The target is the Gcv operon activator from Pseudomonadota. Its site combines an exposed strand edge with a neighbouring hydrophobic groove lined by helices and strands.

Target sequence: MNKKLPPLNALKAFESAARHLNFTKAAEDLFVTQAAVSHQIKLLEDFLGASLFHRRNRLLELTELGAQYFYEVQPLLEQIALATDKIRQQSSRQILTISVPQTFGMHWLVPRLADFHEKYPEVEVRIKGVDQDEGLLGKETDVAIYYGKGIGKVWNLSV

Starting minibinder: MSEDEYILYIKRRRSDDERRDKISKEFMELVVAFALKDPGNGESYIKEYDDPDYVKLFLYFKPKQ

Backbone model:
């Protein structure tokens, strides 16, 4: 390691405590005791040689250096979380959810899925039979196939 | 012959996950390719294809001769 890093658990405790401005809420957030949060904050302050919090009228507040440090550290921790999520998503099995009219799905689409399965054997294709207009790309649908409203005049426009 | 004409819409979700985005896109392209190659007892064509994530596919069936 080319640079001296602060204690990483202390950074996690600091981020939570700064965001909540409350050591008890930070402890709940991190699944530890309030005493553990307080201890981690002291470790970080000793490492930095500066106070990050002070109390004012019984309220927990960031010092000027504490606010600066939070501003700089919070986006870095977010980037670590995003990188972690990316790896977790790449290692998980892929489920592709398709909503489709039930008759079209069963009689036309399903018999033609073998080629797709051969190309993507790690993908589980889930077919949801739907008969009409619904929340087409709702929370878990990746591809929606649906009938248009009866525009029986479309062929007239193609002449 | 109006009972033999179908209009299908295909719409896909874009994804920030490049692998998932590629898979859903290729699935949609496969469905379109099969519809154009093998429409069953009729013919098909794409009338309004102005968005890679949204395809209006016309399936037009003609009676057998």
């Amino acid at each position: 390691m080319n640079k001296k890093l602060p204690p990483l658990n202390a950074l996690k405790a600091f981020e939570s405590a700064a965001r909540h401005l409350n050591f008890t809420k930070a402890a709940e957030d991190l699944f530890v005791t309030q005493a553990a949060v307080s201890h981690q904050i002291k470790l970080l302050e000793d490492f930095l040689g500066a106070s990050l919090f002070h109390r004012r009228n019984r309220l927990l507040e960031l010092t000027e250096l504490g606010a600066q440090y939070f501003y700089e550290v919070q986006p870095l921790l977010e980037q670590i979380a995003l990188a972690t999520d990316k790896i977790r998503q790449q290692s998980s099995r892929q489920i592709l959810t398709i909503s489709v009219p039930q008759t079209f799905g069963m009689h036309w689409l399903v018999p033609r899925l073998a080629d797709f399965h051969e190309k993507y054997p790690e993908v589980e294709v889930r077919i949801k039979g739907v008969d009409q207009d619904e929340g087409l790309l709702g929370k878990e649908t990746d591809v929606a196939i649906y009938y248009g409203k009866g525009i029986g005049k479309v062929w007239n426009l193609s002449v | 012959m109006s009972e033999d004409e179908y209009i299908l819409y295909i719409k896909r979700r874009r994804s920030d996950d490049e692998r998932r985005d590629k898979i859903s896109k290729e699935f949609m392209e496969l469905v379109v390719a099969f519809a154009l190659k093998d429409p069953g007892n009729g013919e098909s064509y794409i009338k309004e294809y102005d968005d890679p994530d949204y395809v209006k596919l016309f399936l037009y069936f003609k009676p057998k001769q």

All structures and outcomes here come from computation, with nothing measured experimentally.

The binder's first strand pairs with target residues Asp142 to Gly148, while its first helix lies in the groove. Below, residues numbered up to 65 are the binder's, and higher numbers are the target's. Each round edits the template, the best design so far, which changes only when a variant beats it.

## Round 1

After R12Y+F27Y+A35M, does the binder hold the target more or less avidly?

Prediction: Far less avidly, it seems.

In the template, Phe27 sits among Leu96, Ile98, Leu109, Leu113, Phe116 and Val143, Ala35 rests against Trp108, and Arg12 grazes the target strand. The variant cannot be placed reliably. Burying a hydroxyl in Phe27's oily pocket may be costly, though the other edits could contribute.

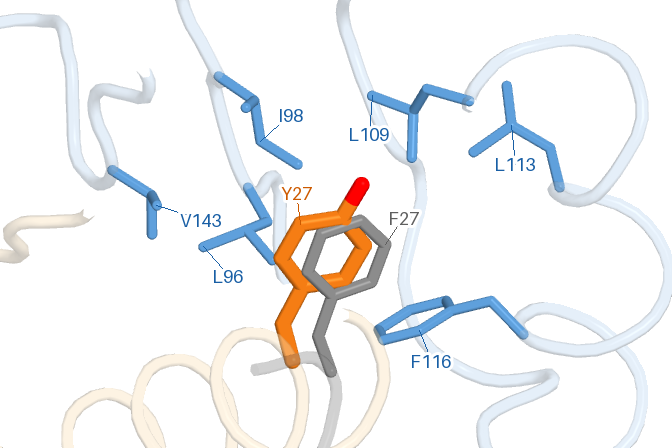
F27Y among target Leu96, Leu109 and Phe116, with the old side chain gray, the new one orange and target residues blue. Each close-up shows one of several predicted models, with close polar atoms joined by dashes; the discussion ignores those that don't recur across predictions.

## Round 2

Where does I7V+I10V+F58I stand relative to the template?

Prediction: About level with it.

Val7 keeps the backbone hydrogen bond to Gly148, and Val10 still meets Ile145, so both strand positions apparently tolerate a smaller branched residue. Position 58 loses only a glancing contact with Val154.

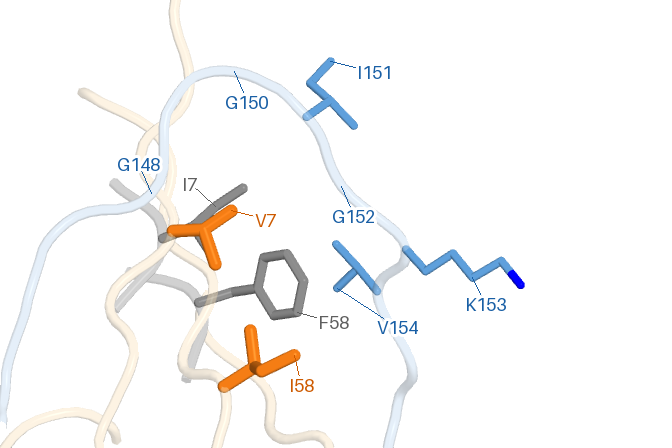
I7V and F58I with target Gly148, Ile151 and Val154.

## Round 3

Is binding enhanced by Y9M+Y60F?

Prediction: Yes, enhanced.

Met9 retains the backbone bond and packing with Tyr146 but leaves Gly148. Tyr6 now lies against that glycine and bonds to the Lys149 backbone, while Glu5 gains a salt bridge to Lys153. Flexible methionine may let the strand settle, though position 60, away from the interface, could act indirectly. Both edits carry forward.

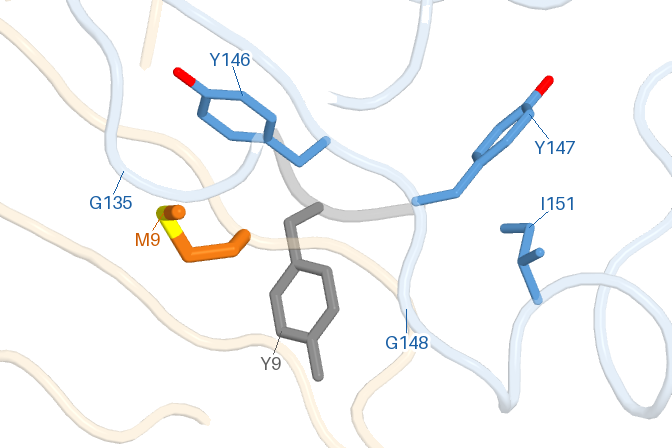
Y9M beside target Tyr146 and Gly148.

## Round 4

Is Y6F+E26A+F27M better, worse or the same for binding?

Prediction: About the same.

Phe6 preserves tyrosine's contacts. Ala26 gives up a salt bridge to Lys119 and a hydrogen bond to Tyr120. Met27 stays in the pocket, exchanging Leu109 and Val143 for Val125, which suggests a pliable nonpolar chain can replace the ring.

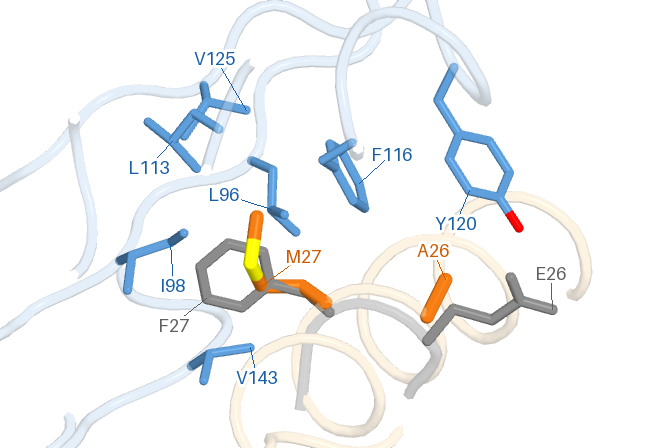
F27M and E26A with target Phe116, Tyr120 and Val125.

## Round 5

Does binding go down after I10Y+R13F+F27V?

Prediction: Yes, sharply.

No dependable bound arrangement emerges. Phenylalanine cannot reproduce Arg13's side-chain hydrogen bonds to the backbone of Leu137, Gly138 and Thr141. Valine may also underfill Phe27's pocket, and Tyr10 may crowd Ile145.

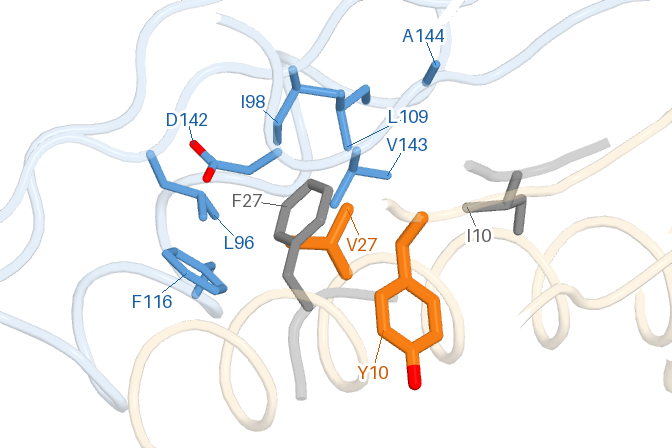
F27V and I10Y with target Leu96, Phe116 and Val143.

## Round 6

Does I7V+R20H+L30F undermine what the template does well?

Prediction: No, it builds on it.

On the helix, Leu30 reaches only Phe116, whereas the broader Phe30 also covers Arg112 and Asp115. His20 replaces arginine's Asp142 salt bridge and Ile95 backbone bond with hydrogen bonds to Gln94 and Asp142. Val7 keeps its strand pairing. Given round 2, the helix edits seem the likelier contributors. All three enter the template.

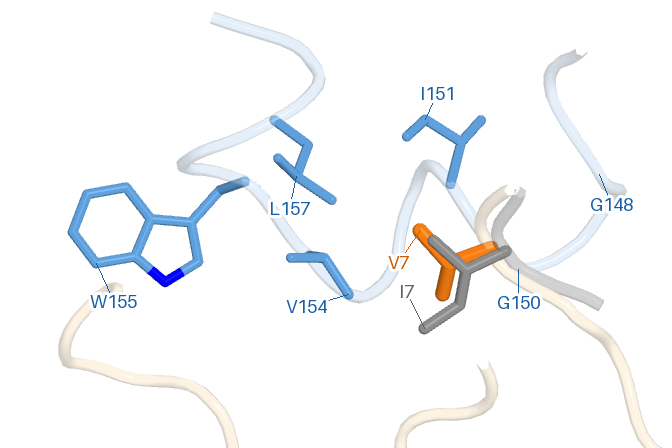
I7V beside target Gly148, Gly150 and Ile151.

## Round 7

After M9L+K11E+D38E, is the target bound more or less avidly?

Prediction: Apparently neither; binding looks unchanged.

Leu9 meets Tyr146 as methionine does, and Glu11 adds contacts with Leu137 and Tyr146. In a loop, the longer Glu38 leaves Asn156 for Trp108, Trp155 and a salt bridge with Arg112. The contacts do not explain why these additions bring no gain.

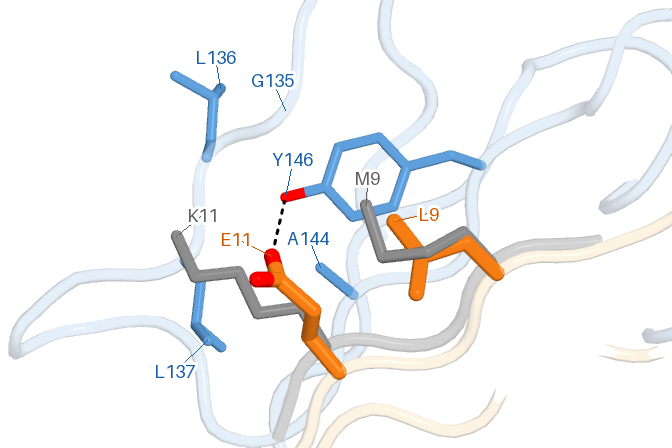
K11E and M9L near target Leu137 and Tyr146.

## Round 8

Where does E5T+R12L stand against the template?

Prediction: Far behind it.

Short, neutral Thr5 loses the loop's contact with Lys149 and its salt bridge to Lys153. Leu12 still touches Val143, but His20's bond to Gln94 disappears. Losing the charge pair may matter, as may removing arginine from the strand.

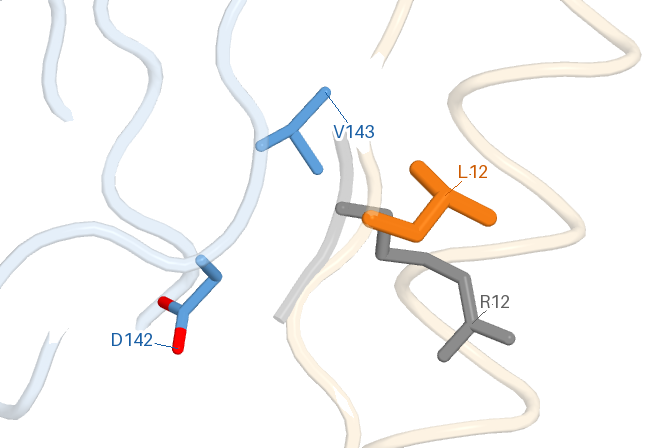
R12L beside target Asp142 and Val143.

## Round 9

Does Y6K+H20S+P39K enhance binding?

Prediction: No, it diminishes it.

The binder shifts, with Lys6 pairing with Asp133 in place of tyrosine's backbone bonds to Lys149 and Gly150. Ser20 seems too short to bridge Gln94 and Asp142 as histidine does. Position 39 makes no lasting contact either way.

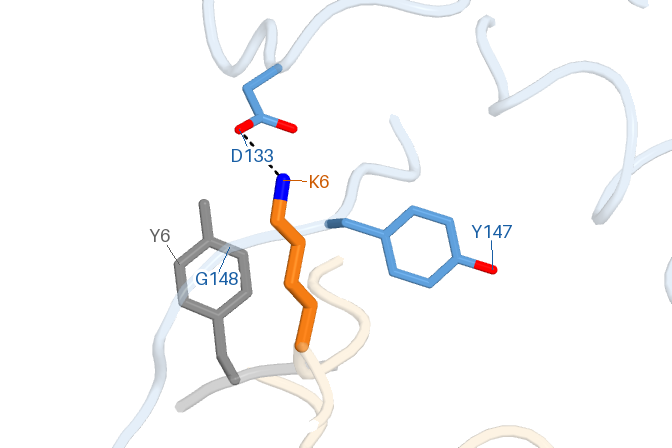
Y6K with target Asp133 and Gly148, the old binder laid onto the new pose.

## Round 10

Is Y6F+H20L+E48V better than the template, worse or the same?

Prediction: Worse.

Nonpolar Leu20 touches Gln94 but cannot make histidine's hydrogen bonds. Phe6 moves from the Gly148 region to Trp155, and position 48 stays off the interface. Since Y6F is tolerated in round 4, position 20 is the likelier cause.

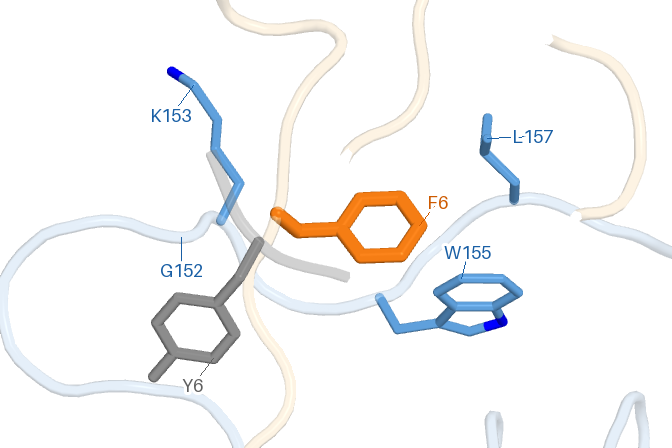
Y6F near target Lys153 and Trp155, the old binder superimposed on the new pose.

## Round 11

Does binding fall with E5D+I10L+F61L?

Prediction: Yes, it falls.

Asp5 keeps the charge yet loses Lys149 and Lys153, suggesting that reach matters. Leu10 still meets Ile145, but Leu61, on the third strand, drops phenylalanine's contact with Val154. Val7 also loses Ile151 and Val154.

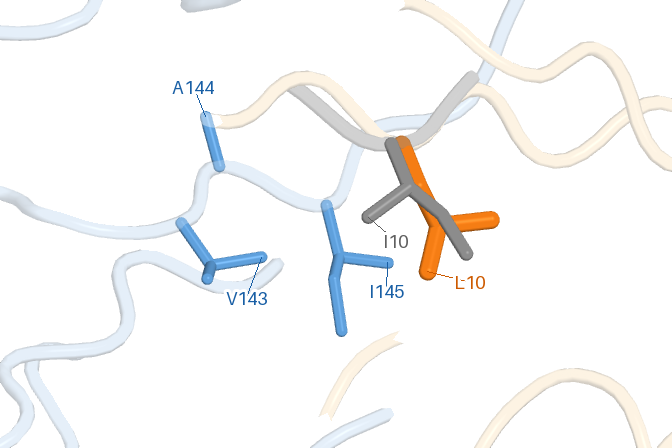
I10L beside target Val143 and Ile145.

## Round 12

Does M9H+E26F+F27Y undermine the template's hold?

Prediction: Yes, severely.

The variant has no trustworthy placement. Phe26 cannot make glutamate's hydrogen bond to Tyr120, and His9 replaces a nonpolar partner of Tyr146. Tyr27 recurs from round 1, strengthening the suspicion that the pocket disfavors a hydroxyl, without isolating it.

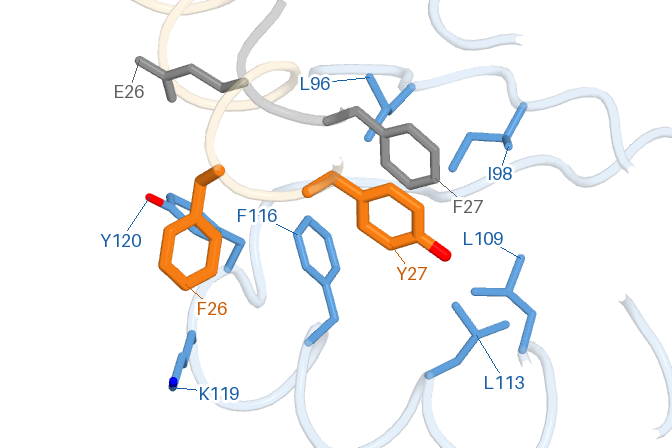
F27Y and E26F with target Phe116, Lys119 and Tyr120.

## Round 13

After Y6W+V7S, is binding more or less avid?

Prediction: Neither, apparently.

Trp6 loses the backbone bonds to Lys149 and Gly150 but spreads over Tyr146 and Tyr147, perhaps compensating. Ser7 sheds some packing while keeping the Gly148 backbone bond, which needs no particular side chain.

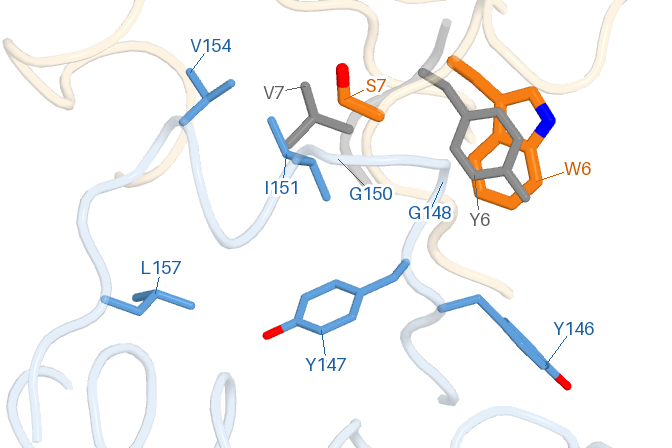
V7S and Y6W with target Tyr146, Tyr147 and Gly148.

## Round 14

How does E5L+R12Y+N41D compare with the template?

Prediction: It falls far behind.

Leu5 cannot form the Lys153 salt bridge. Tyr12 keeps contact with Val143, but neighbouring Arg13 loses its bond to Thr141. Asp41 forfeits only a faint touch on Val154. As in round 8, positions 5 and 12 change together, so their effects cannot be separated.

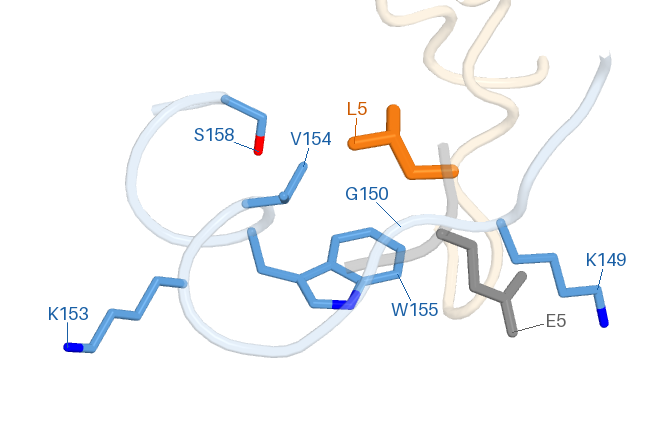
E5L near target Lys149, Lys153 and Val154.

## Round 15

Is binding enhanced by L8M+K11S+R12H?

Prediction: No, diminished.

Met8 keeps Phe104 but trades Tyr147 and Leu157 for Ile145. Ser11 retains the Ala144 backbone bond and His12 the Val143 contact, while Arg19 loses Ser92. These modest changes point to no clear cause.

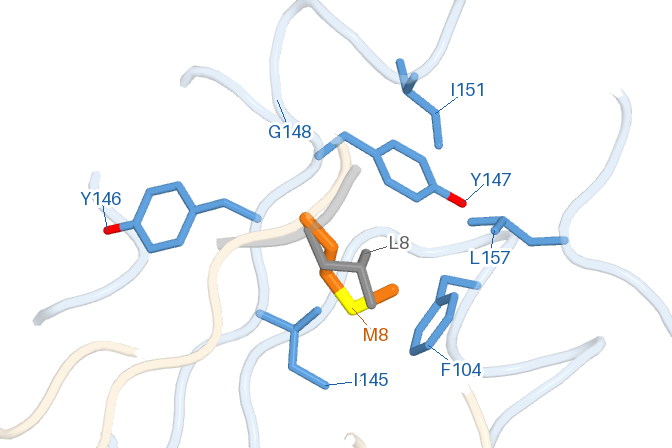
L8M among target Phe104, Ile145 and Tyr147.

## Round 16

Does R12Q+V31I+F34Y make binding better, worse or the same?

Prediction: Worse.

Gln12 withdraws from Val143. On the helix, Ile31 keeps Trp108 but swaps Ile145 for Leu109, and Tyr34 adds a hydrogen bond to Asp115. Losing Arg12 or adding bulk at position 31 may outweigh that bond.

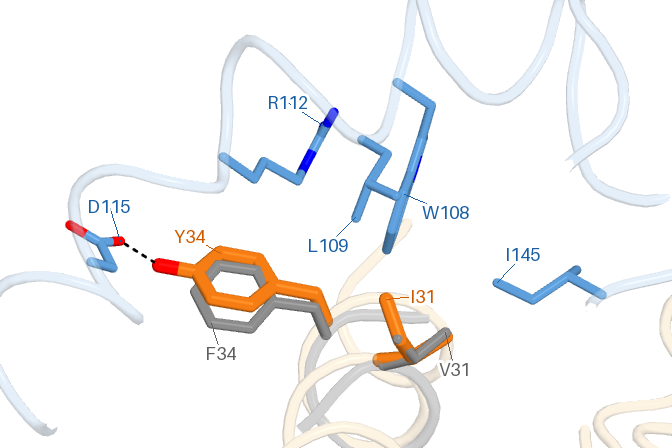
F34Y and V31I with target Trp108, Leu109 and Asp115.

## Round 17

Does binding drop after K11Q+D38E+F58I?

Prediction: No, it rises instead.

Gln11 adds packing against Leu137 to its backbone bond. Glu38 leaves Asn156 to hydrogen-bond with Trp108, lie against Trp155 and pair with Arg112. Ile58 stays off the target, while Tyr6 moves onto Ile151 and Val154. D38E and F58I each appear earlier without a gain, so the benefit may depend on Gln11 or the combination. All three carry forward.

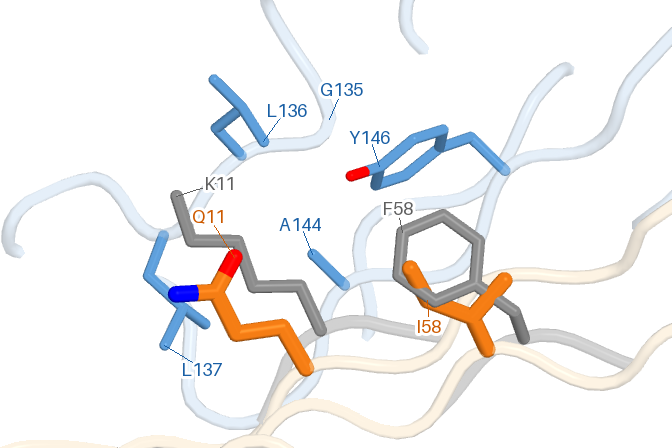
K11Q and F58I with target Leu137, Ala144 and Tyr146.

## Round 18

Does V7Q+I23L+F27W undermine the template's strengths?

Prediction: Yes, greatly.

Gln7 keeps its backbone bond, and Leu23 trades Gln94 for Tyr120. Trp27 retains the pocket contacts and adds Ile145, yet His20 loses its bond to Asp142 and Ala35 leaves Trp108. The larger ring may be wedging the helix out of place.

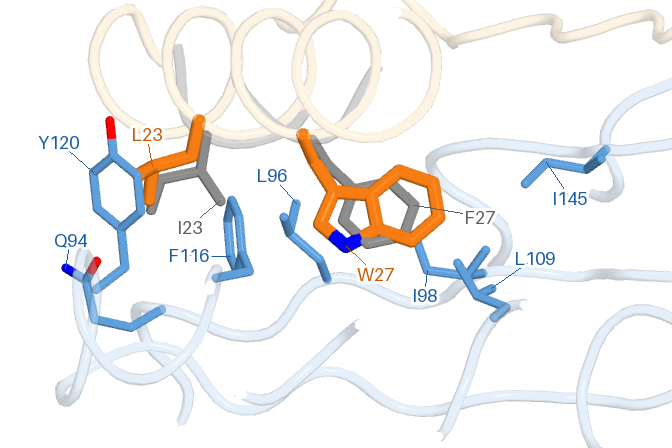
F27W and I23L with target Leu96, Phe116, Tyr120 and Ile145.

## What the target wants

The best design comes from round 17 and is predicted to bind far better than the start. It carries I7V+Y9M+K11Q+R20H+L30F+D38E+F58I+Y60F.

Final sequence: MSEDEYVLMIQRRRSDDERHDKISKEFMEFVVAFALKEPGNGESYIKEYDDPDYVKLILFFKPKQ

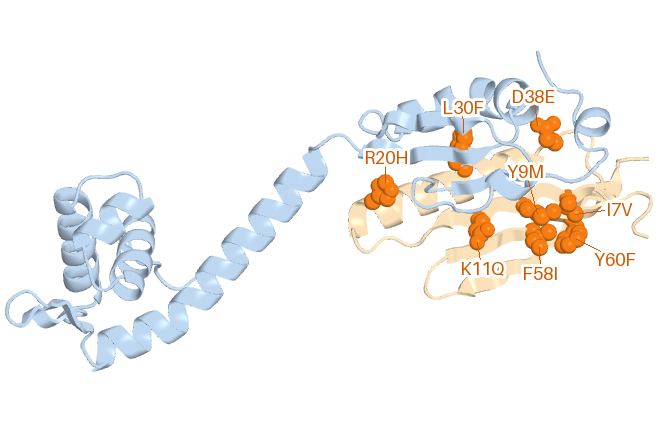
The final complex, with the target pale blue, the binder pale orange and side chains that differ from the start as orange spheres.

The predictions favor a binder strand paired through the backbone at positions 7, 9, 11 and 13, with nonpolar Leu8 and Met9, isoleucine or valine at 10, and Arg13 bonding to the target's loop. On the helix, they favor phenylalanine or methionine in the pocket at 27, aromatic rings at 30 and 34, and a hydrogen-bonding histidine at 20. Gln11 and Glu38 together suit the margins of the site.

They disfavor variants with tyrosine, tryptophan or valine at 27, serine or leucine at 20, or replacements of the long, charged Glu5 and Arg12. Because every round combines edits, these preferences remain inferences.